Designing a nanobody against a Nocardioidaceae N-acetyltransferase

The target is an N-acetyltransferase from Nocardioidaceae, with this sequence: MRLPATVATERLTLDLILPDEAARMVAATPDGRDPRWHPDYPRQDDRDAASMVKGSDAGAGWGPRHVTRTFDGLVFGSIGFFGPPAPADDGVDEAEIGYGLVADARGRGVATEAVRALLAQADALGVRVRASVLPDNAASIRVLAKCGFTELRGANEDGELVMARPLRSPG

The starting nanobody is: QVQLQESGGGLVQPGGSLRLSCAASGFTARIRSWRWYRQAPGEEREFVAFIRFRGGSTNYADSVKGRFTISRDNGKNTLYLQMNSLKPEDTAVYFCVASLVGDKRSWGQGTQVTVSS

Here is the predicted structure of the unmutated complex.
């Protein structure tokens, strides 16, 4: 199961983060910054996601991606999965999505747009998508609800609410 | 699968310090969080410290707050526990634990810490 290297939306380009760029993100040195990066990007969560990029295959497209504003190339967040899909207990292939934006990019429908784009890719492969979110993160809960994460699975051992998006019916 | 191996245990005097390490190998991309547990002879395993992989938020058992520090180096897939001001009651086998996507855990074999004069 492979996802495309680039996923485009109305306003966004979601490109896989490749190993050389991931290393620069993790190192966080001033001379390693890409001029396309928003001043507050990468956030620590983005660096932690980039730290998982180990090979040129980029998790067969399931790795982290930049959230880039298409018209000017500004990178202001990241989105992706915690690895490729694996069968859940009911036998359905499932992957977990994560995302985040720099503070001044929030509240503009960007996260919803990015999540929906990756959900469409997962739908095409029959992969169910889940997310884990701290209970006090109302903004992310709202984004997930808007995107159809309606299957509530309770809290995980880390205290996060686990929400899943049921697969669409064929036809 | 994720495999975990602890190191850094040993014998130390009260008031001393040790630094434990835990190296992860295998499918480490699936790690969501890390914990240290400990188990003294004849007792149940006891939570010691937690660190989230992304963002690095931490939590500690009351008995170790201010003395122990959990940290990780995500680039090296390594978890650490810095233990300062050690007391005889800290004597235990220390286990690292990785929590994975899908609510699965992987446990190390443990490393012995002994605090005595």
């Amino acid at each position: 199961m492979r996802l495309p290297a680039t996923v485009a939306t109305e306003r966004l380009t979601l490109d896989l983060i490749l190993p050389d760029e991931a290393a620069r993100m993790v190192a966080a040195t001033p001379d390693g910054r890409d001029p396309r990066w928003h001043p507050d990007y990468p956030r620590q969560d983005d660096r932690d996601a980039a730290s998982m990029v180990k090979g040129s295959d980029a998790g067969a497209g399931w790795g982290p991606r930049h959230v880039t504003r298409t018209f000017d190339g500004l990178v202001f967040g990241s989105i992706g999965f915690f690895g490729p899909p694996a069968p859940a207990d009911d036998g359905v292939d499932e992957a977990e999505i994560g995302y985040g934006l720099v503070a001044d990019a929030r509240g503009r429908g960007v996260a919803t747009e990015a999540v929906r784009a990756l959900l469409a890719q997962a739908d095409a492969l029959g992969v169910r998508v889940r997310a884990s979110v701290l209970p006090d993160n109302a903004a992310s809960i709202r984004v997930l609800a808007k995107c159809g994460f309606t299957e509530l699975r309770g809290a995980n051992e880390d205290g996060e609410l686990v929400m899943a998006r049921p697969l669409r019916s064929p036809g | 699968q994720v495999q975990l191996q602890e190191s850094g245990g040993g014998l130390v005097q009260p008031g001393g310090s040790l630094r434990l390490s835990c190296a992860a190998s295998g499918f480490t991309a699936r790690i969501r969080s890390w914990r240290w547990y400990r188990q003294a002879p004849g007792e149940e395993r006891e939570f010691v410290a937690f660190i989230r992989f992304r963002g690095g938020s931490t939590n500690y058992a009351d008995s170790v707050k201010g003395r122990f520090t959990i940290s990780r180096d995500n680039g090296k897939n390594t978890l650490y526990l810095q233990m300062n001001s050690l007391k005889p009651e800290d004597t235990a086998v220390y286990f690292c634990v990785a929590s994975l996507v899908g609510d699965k855990r992987s446990w190390g074999q443990g490393t012995q810490v002994t605090v005595s004069s």

The target site includes a helical stretch carrying D45, D48 and M52, the loop residue F82, the strand residues E96 and R130, and an acidic cluster of E157, D158 and E160. Numbering is sequential along each chain, with no antibody scheme. All structures and outcomes here are computed predictions, and binding has not been measured.

Each mutant is built on and compared with the parent, the best design so far. Replacements are always in the nanobody.

What follows from F to W at position 50 and R to I at 105?

Prediction: The mutant comes out behind. W50 adds a hydrogen bond to target D158, but in CDR3, I105 cannot keep arginine's salt bridge to target E157. Binder R52 also loses its packing against target E160.

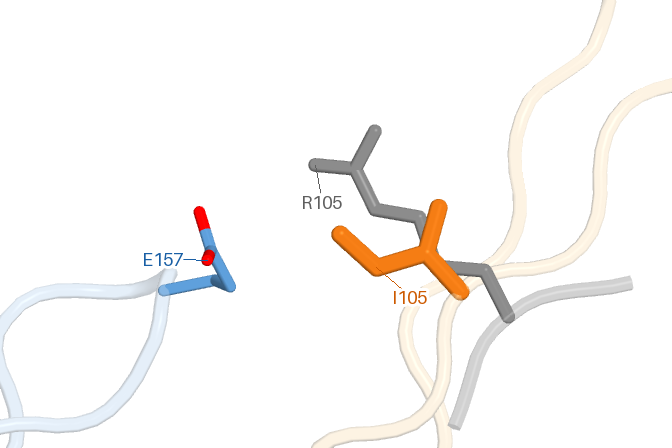
R to I at 105 beside target E157, with the old side chain gray, the new one orange and target residues blue. These views use one predicted model apiece and draw its polar contacts as dashes; the description keeps to bonds found in a majority of the models.

How do F to R at position 53 and K to R at 104 fare?

Prediction: The modelled interface deteriorates. In CDR2, F53 lies against target D48 and M52, whereas arginine keeps only M52. Neither residue at 104 makes steady contact, so lost helix packing may be the cause.

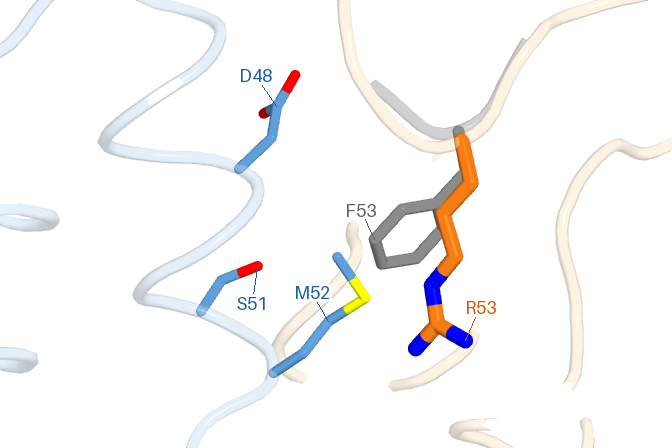
F to R at 53, with target D48, S51 and M52.

What about V to K at position 101 and R to N at 105?

Prediction: The pair is predicted to be severely damaging, and the nanobody cannot be placed reliably. The parent's V101 touches target F82 and its R105 pairs with target E157, so both a hydrophobic and a charged contact are at stake.

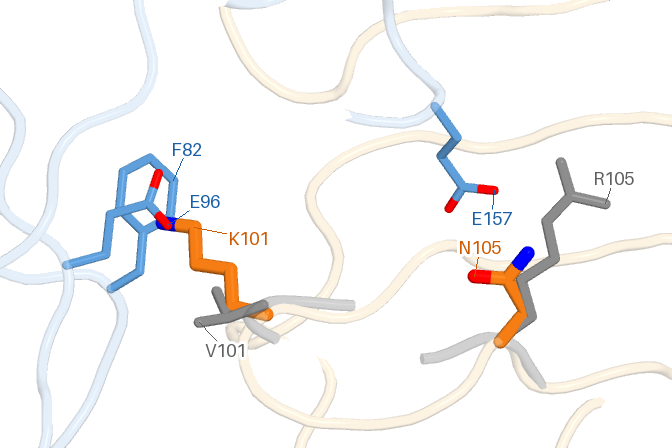
V to K at 101 and R to N at 105, overlaid on the parent's pose near target F82 and E157.

What happens with R to Y at position 30, F to E at 50 and R to S at 52?

Prediction: The mutant falls far behind, with no dependable placement. Serine cannot reproduce R52's salt bridge to target E160, and glutamate at 50 may repel target D158, where phenylalanine rests.

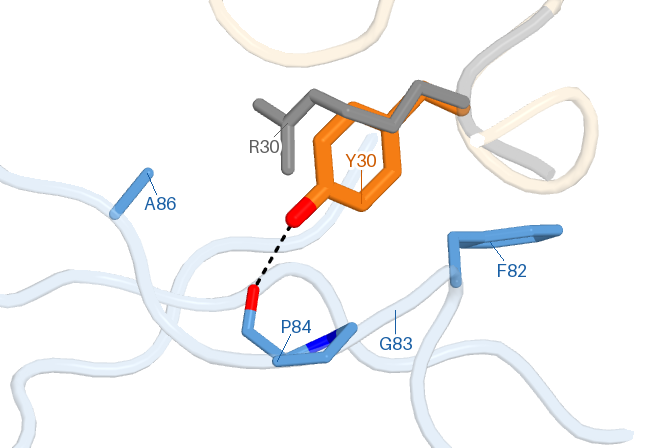
R to Y at 30, with target F82, P84 and A86.

How does the design respond to A to L at position 29, R to V at 30, F to W at 50 and R to K at 54?

Prediction: It comes out behind. V30 gains packing against target F82 and W50 hydrogen-bonds to target D158, but K54 trades target D48 and A49 for D45. Binder R52 and V101 also lose packing, which may help outweigh the gains.

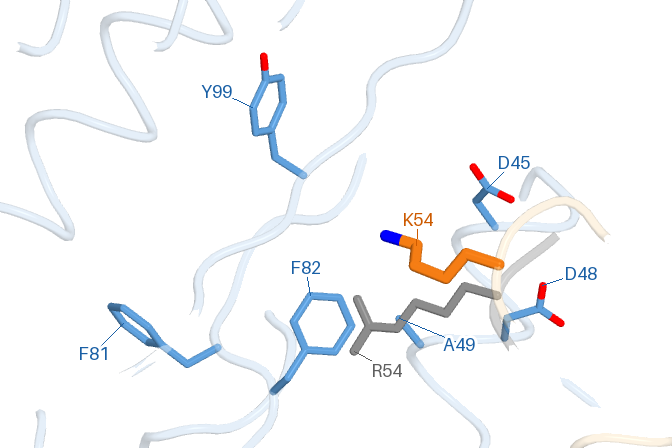
R to K at 54, with target D45, D48, A49 and F82.

What do R to S at position 35 and R to A at 54 do?

Prediction: The modelled interface deteriorates sharply, leaving the pose uncertain. Short side chains probably cannot replace R35's bonds to target E157 and D158, or R54's packing against target D48, A49 and F82.

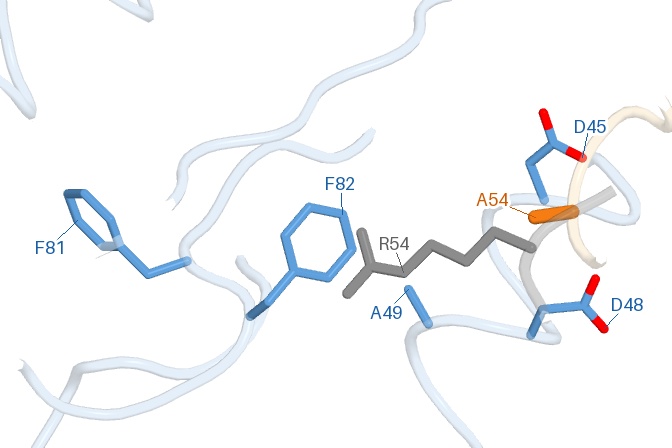
R to A at 54, with target D48, A49 and F82.

What results from A to H at position 29, S to N at 33, and R to Q at both 52 and 54?

Prediction: This mutant comes out far behind and has no trustworthy pose. Two positive charges disappear beside an acidic surface, including the partner of target E160, though no single replacement can be blamed.

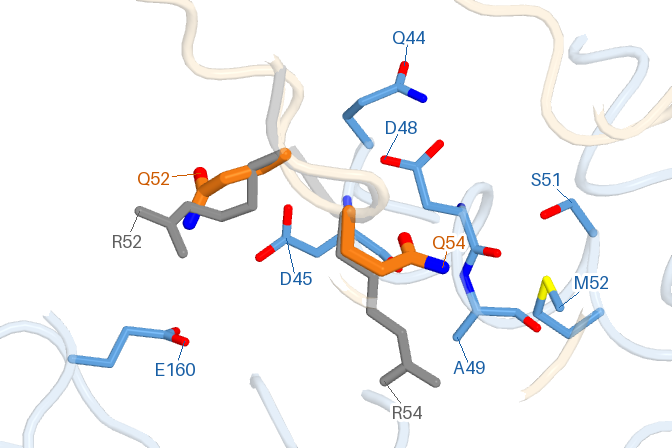
R to Q at 52 and 54, overlaid on the parent's pose near target D48 and E160.

How do F to Y at position 50, R to K at 52, S to N at 99 and G to W at 102 fare?

Prediction: The set is predicted to be highly damaging. In the parent, the first three positions all contact the target's acidic cluster. Lysine preserves the charge at 52, but without a reliable pose the cause remains unclear.

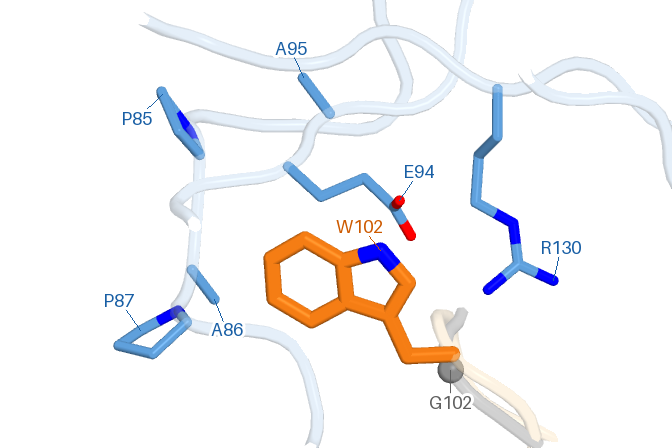
G to W at 102, overlaid on the parent's pose near target A86, E94 and R130.

What follows from A to L at position 29, R to N at 30 and R to I at 54?

Prediction: The modelled interface improves, and this mutant becomes the parent. In CDR1, L29 packs against target M52 and G83, where alanine only grazes M52, while N30 stays peripheral. I54 keeps target D48, A49 and F82 and adds D45. Fuller packing plausibly helps, though the three effects cannot be separated.

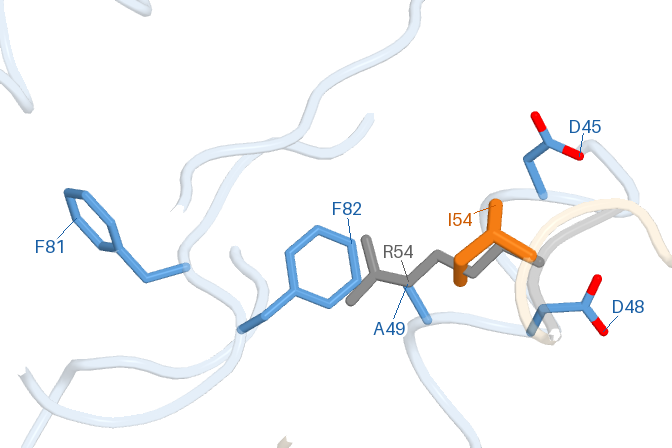
R to I at 54, with target D45, D48, A49 and F82.

What about L to F at position 29, F to R at 53, I to R at 54 and V to G at 101?

Prediction: The mutant drops far behind, its placement unresolved. The parent's L29, F53 and I54 cover the target helix around A49 and M52, and changing their shape or charge together may disrupt that fit.

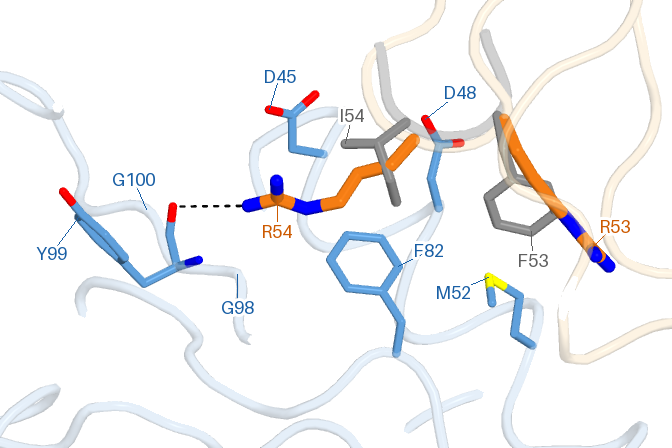
I to R at 54 and F to R at 53, with target D45, D48, M52 and F82.

What happens with L to I at position 29, R to N at 32, R to G at 52 and I to V at 54?

Prediction: The modelled interface deteriorates greatly, and no clear pose emerges. Glycine removes the side chain that links position 52 to target D158 and E160, one likely contributor.

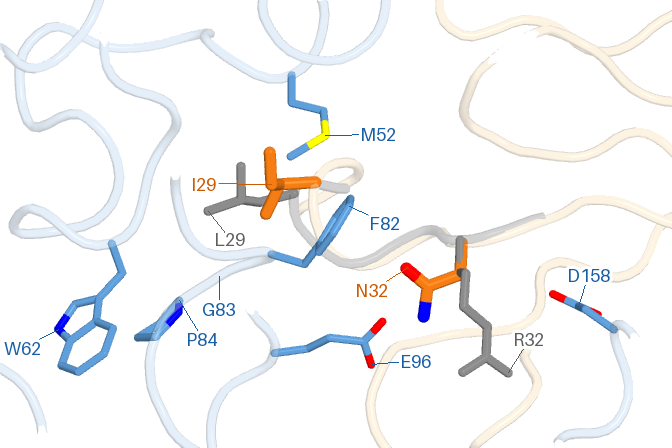
L to I at 29 and R to N at 32, overlaid on the parent's pose near target M52, F82 and E96.

What do R to D at positions 35 and 52, F to G at 50 and F to L at 53 do?

Prediction: They are predicted to be very damaging, with no credible placement. Aspartates replace the arginines that pair with target D158 and E160, probably turning attraction into repulsion.

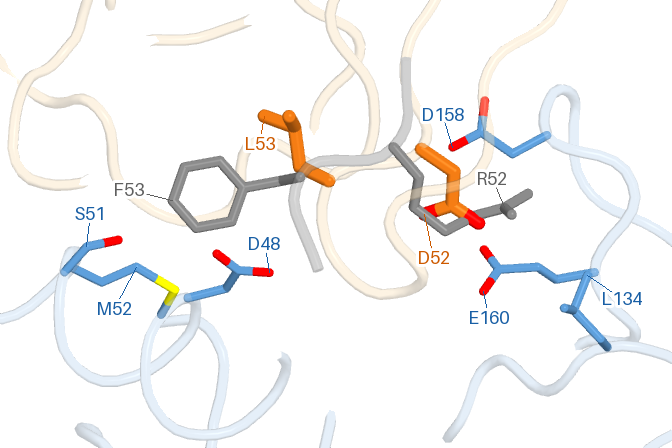
R to D at 52 and F to L at 53, overlaid on the parent's pose near target M52, D158 and E160.

How do F to I at position 50, G to E at 55 and V to P at 101 fare?

Prediction: The mutant comes out far behind and cannot be positioned with confidence. The backbone of G55 hydrogen-bonds to target D48, so glutamate there may crowd like charges together. Proline could also distort CDR3.

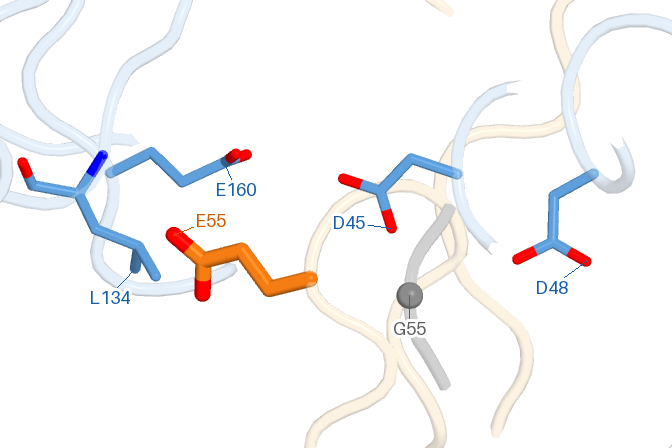
G to E at 55, overlaid on the parent's pose near target D45 and D48.

What results from S to R at position 33, R to I at 35 and D to L at 103?

Prediction: The modelled interface deteriorates markedly. R33 forms salt bridges to target E157 and D158, but I35 loses its hold on both, L103 makes no steady contact, and binder F50 leaves target D158. The new bridges apparently cannot compensate.

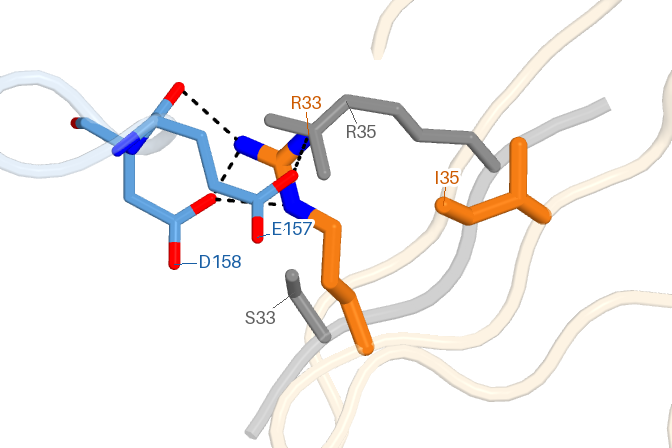
S to R at 33 and R to I at 35, with target E157 and D158.

What about G to L at position 102 and R to K at 105?

Prediction: The pair is predicted to be advantageous and is carried forward. Glycine only brushes target R130, whereas L102 lies against target A86, E94 and R130, probably filling unused space. K105 retains the salt bridge to target E157, and binder D103 gains one to target R130, although binder S99 loses its hydrogen bond.

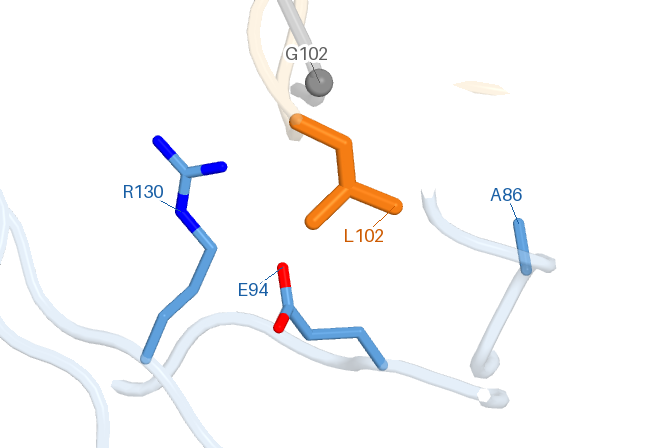
G to L at 102, with target A86, E94 and R130.

What follows from R to L at position 32 and V to L at 101?

Prediction: This mutant comes out behind. Both leucines touch target F82, but R32's salt bridges to target E96 and E160 vanish, which is the likely cost.

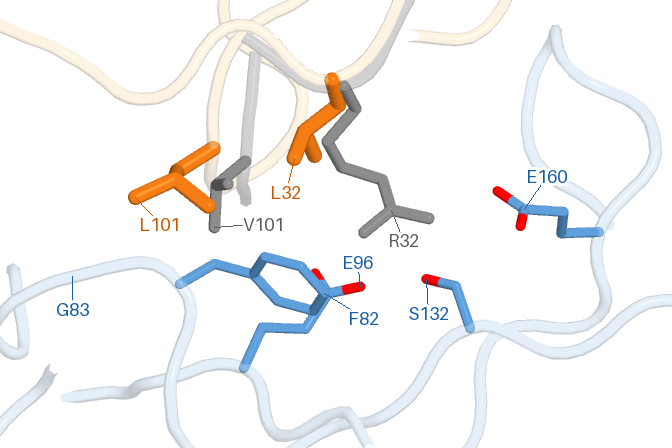
R to L at 32 and V to L at 101, with target F82, E96 and E160.

What happens with F to G at position 50, R to V at 52 and L to I at 102?

Prediction: The modelled interface deteriorates steeply. G50 loses target D158, V52 cannot pair with target E160, and I102 keeps only target A86. Binder D103 also loses its salt bridge, so the damage appears to be shared between CDR2 and CDR3.

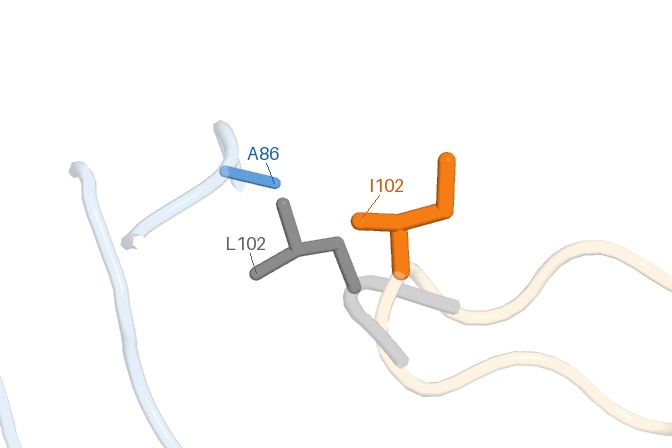
L to I at 102 beside target A86, with the parent overlaid on the mutant's pose.

How do T to I at position 28, F to L at 53, S to G at 99 and K to R at 104 fare?

Prediction: The mutant comes out ahead, and all four replacements are kept. I28 reaches target M52 and K54, where threonine has no steady contact, and L53 touches target D48 as well as M52. R104 keeps lysine's salt bridge to target D89 and adds a hydrogen bond to the target's P87 backbone. G99 gives up only marginal contacts. Together the gains seem to outweigh losses such as the salt bridge from framework R72 to target D48.

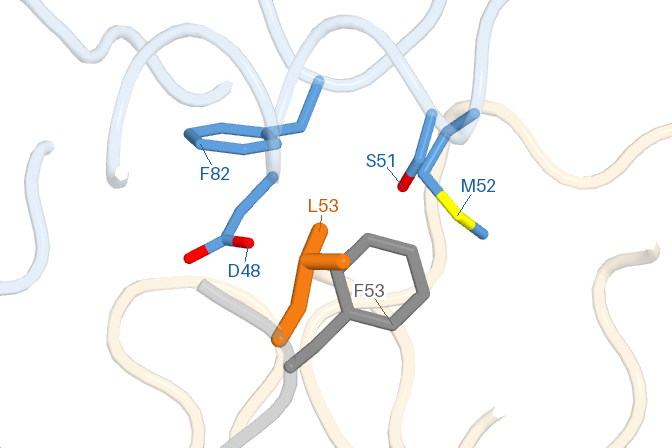
F to L at 53, with target D48, S51, M52 and F82.

This last mutant is the best design overall, far ahead of the start in the prediction and with a confidently modelled interface: QVQLQESGGGLVQPGGSLRLSCAASGFILNIRSWRWYRQAPGEEREFVAFIRLIGGSTNYADSVKGRFTISRDNGKNTLYLQMNSLKPEDTAVYFCVAGLVLDRKSWGQGTQVTVSS

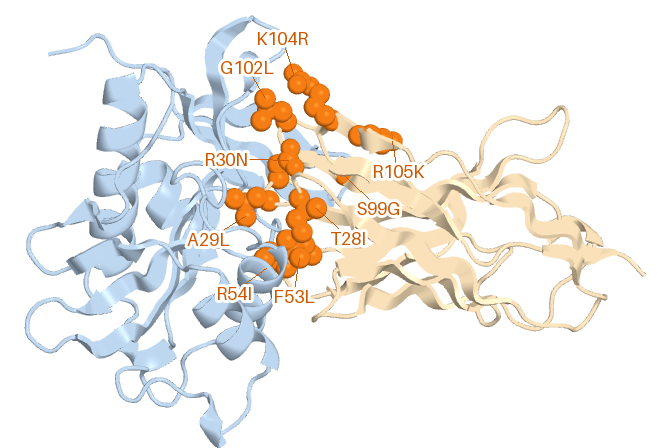
The final complex, with the target pale blue, the binder pale orange and side chains that differ from the start as orange spheres.

The predictions favor positive side chains facing the target's acids: binder R32 at target E96 and E160, R35 at D158, R52 at E160, R104 at D89, and lysine or arginine at 105 beside E157. Binder D103 supplies the opposite charge for target R130.

They also favor aliphatic packing, with binder I28, L29 and L53 around target M52, I54 between the target helix and F82, and L102 against target A86, E94 and R130. Because the replacements come in groups, these individual roles are inferences. The changes to avoid, on this evidence, are removing the arginines at binder positions 32, 35 and 52, placing acids at 35, 50, 52 or 55, and putting arginine at 53.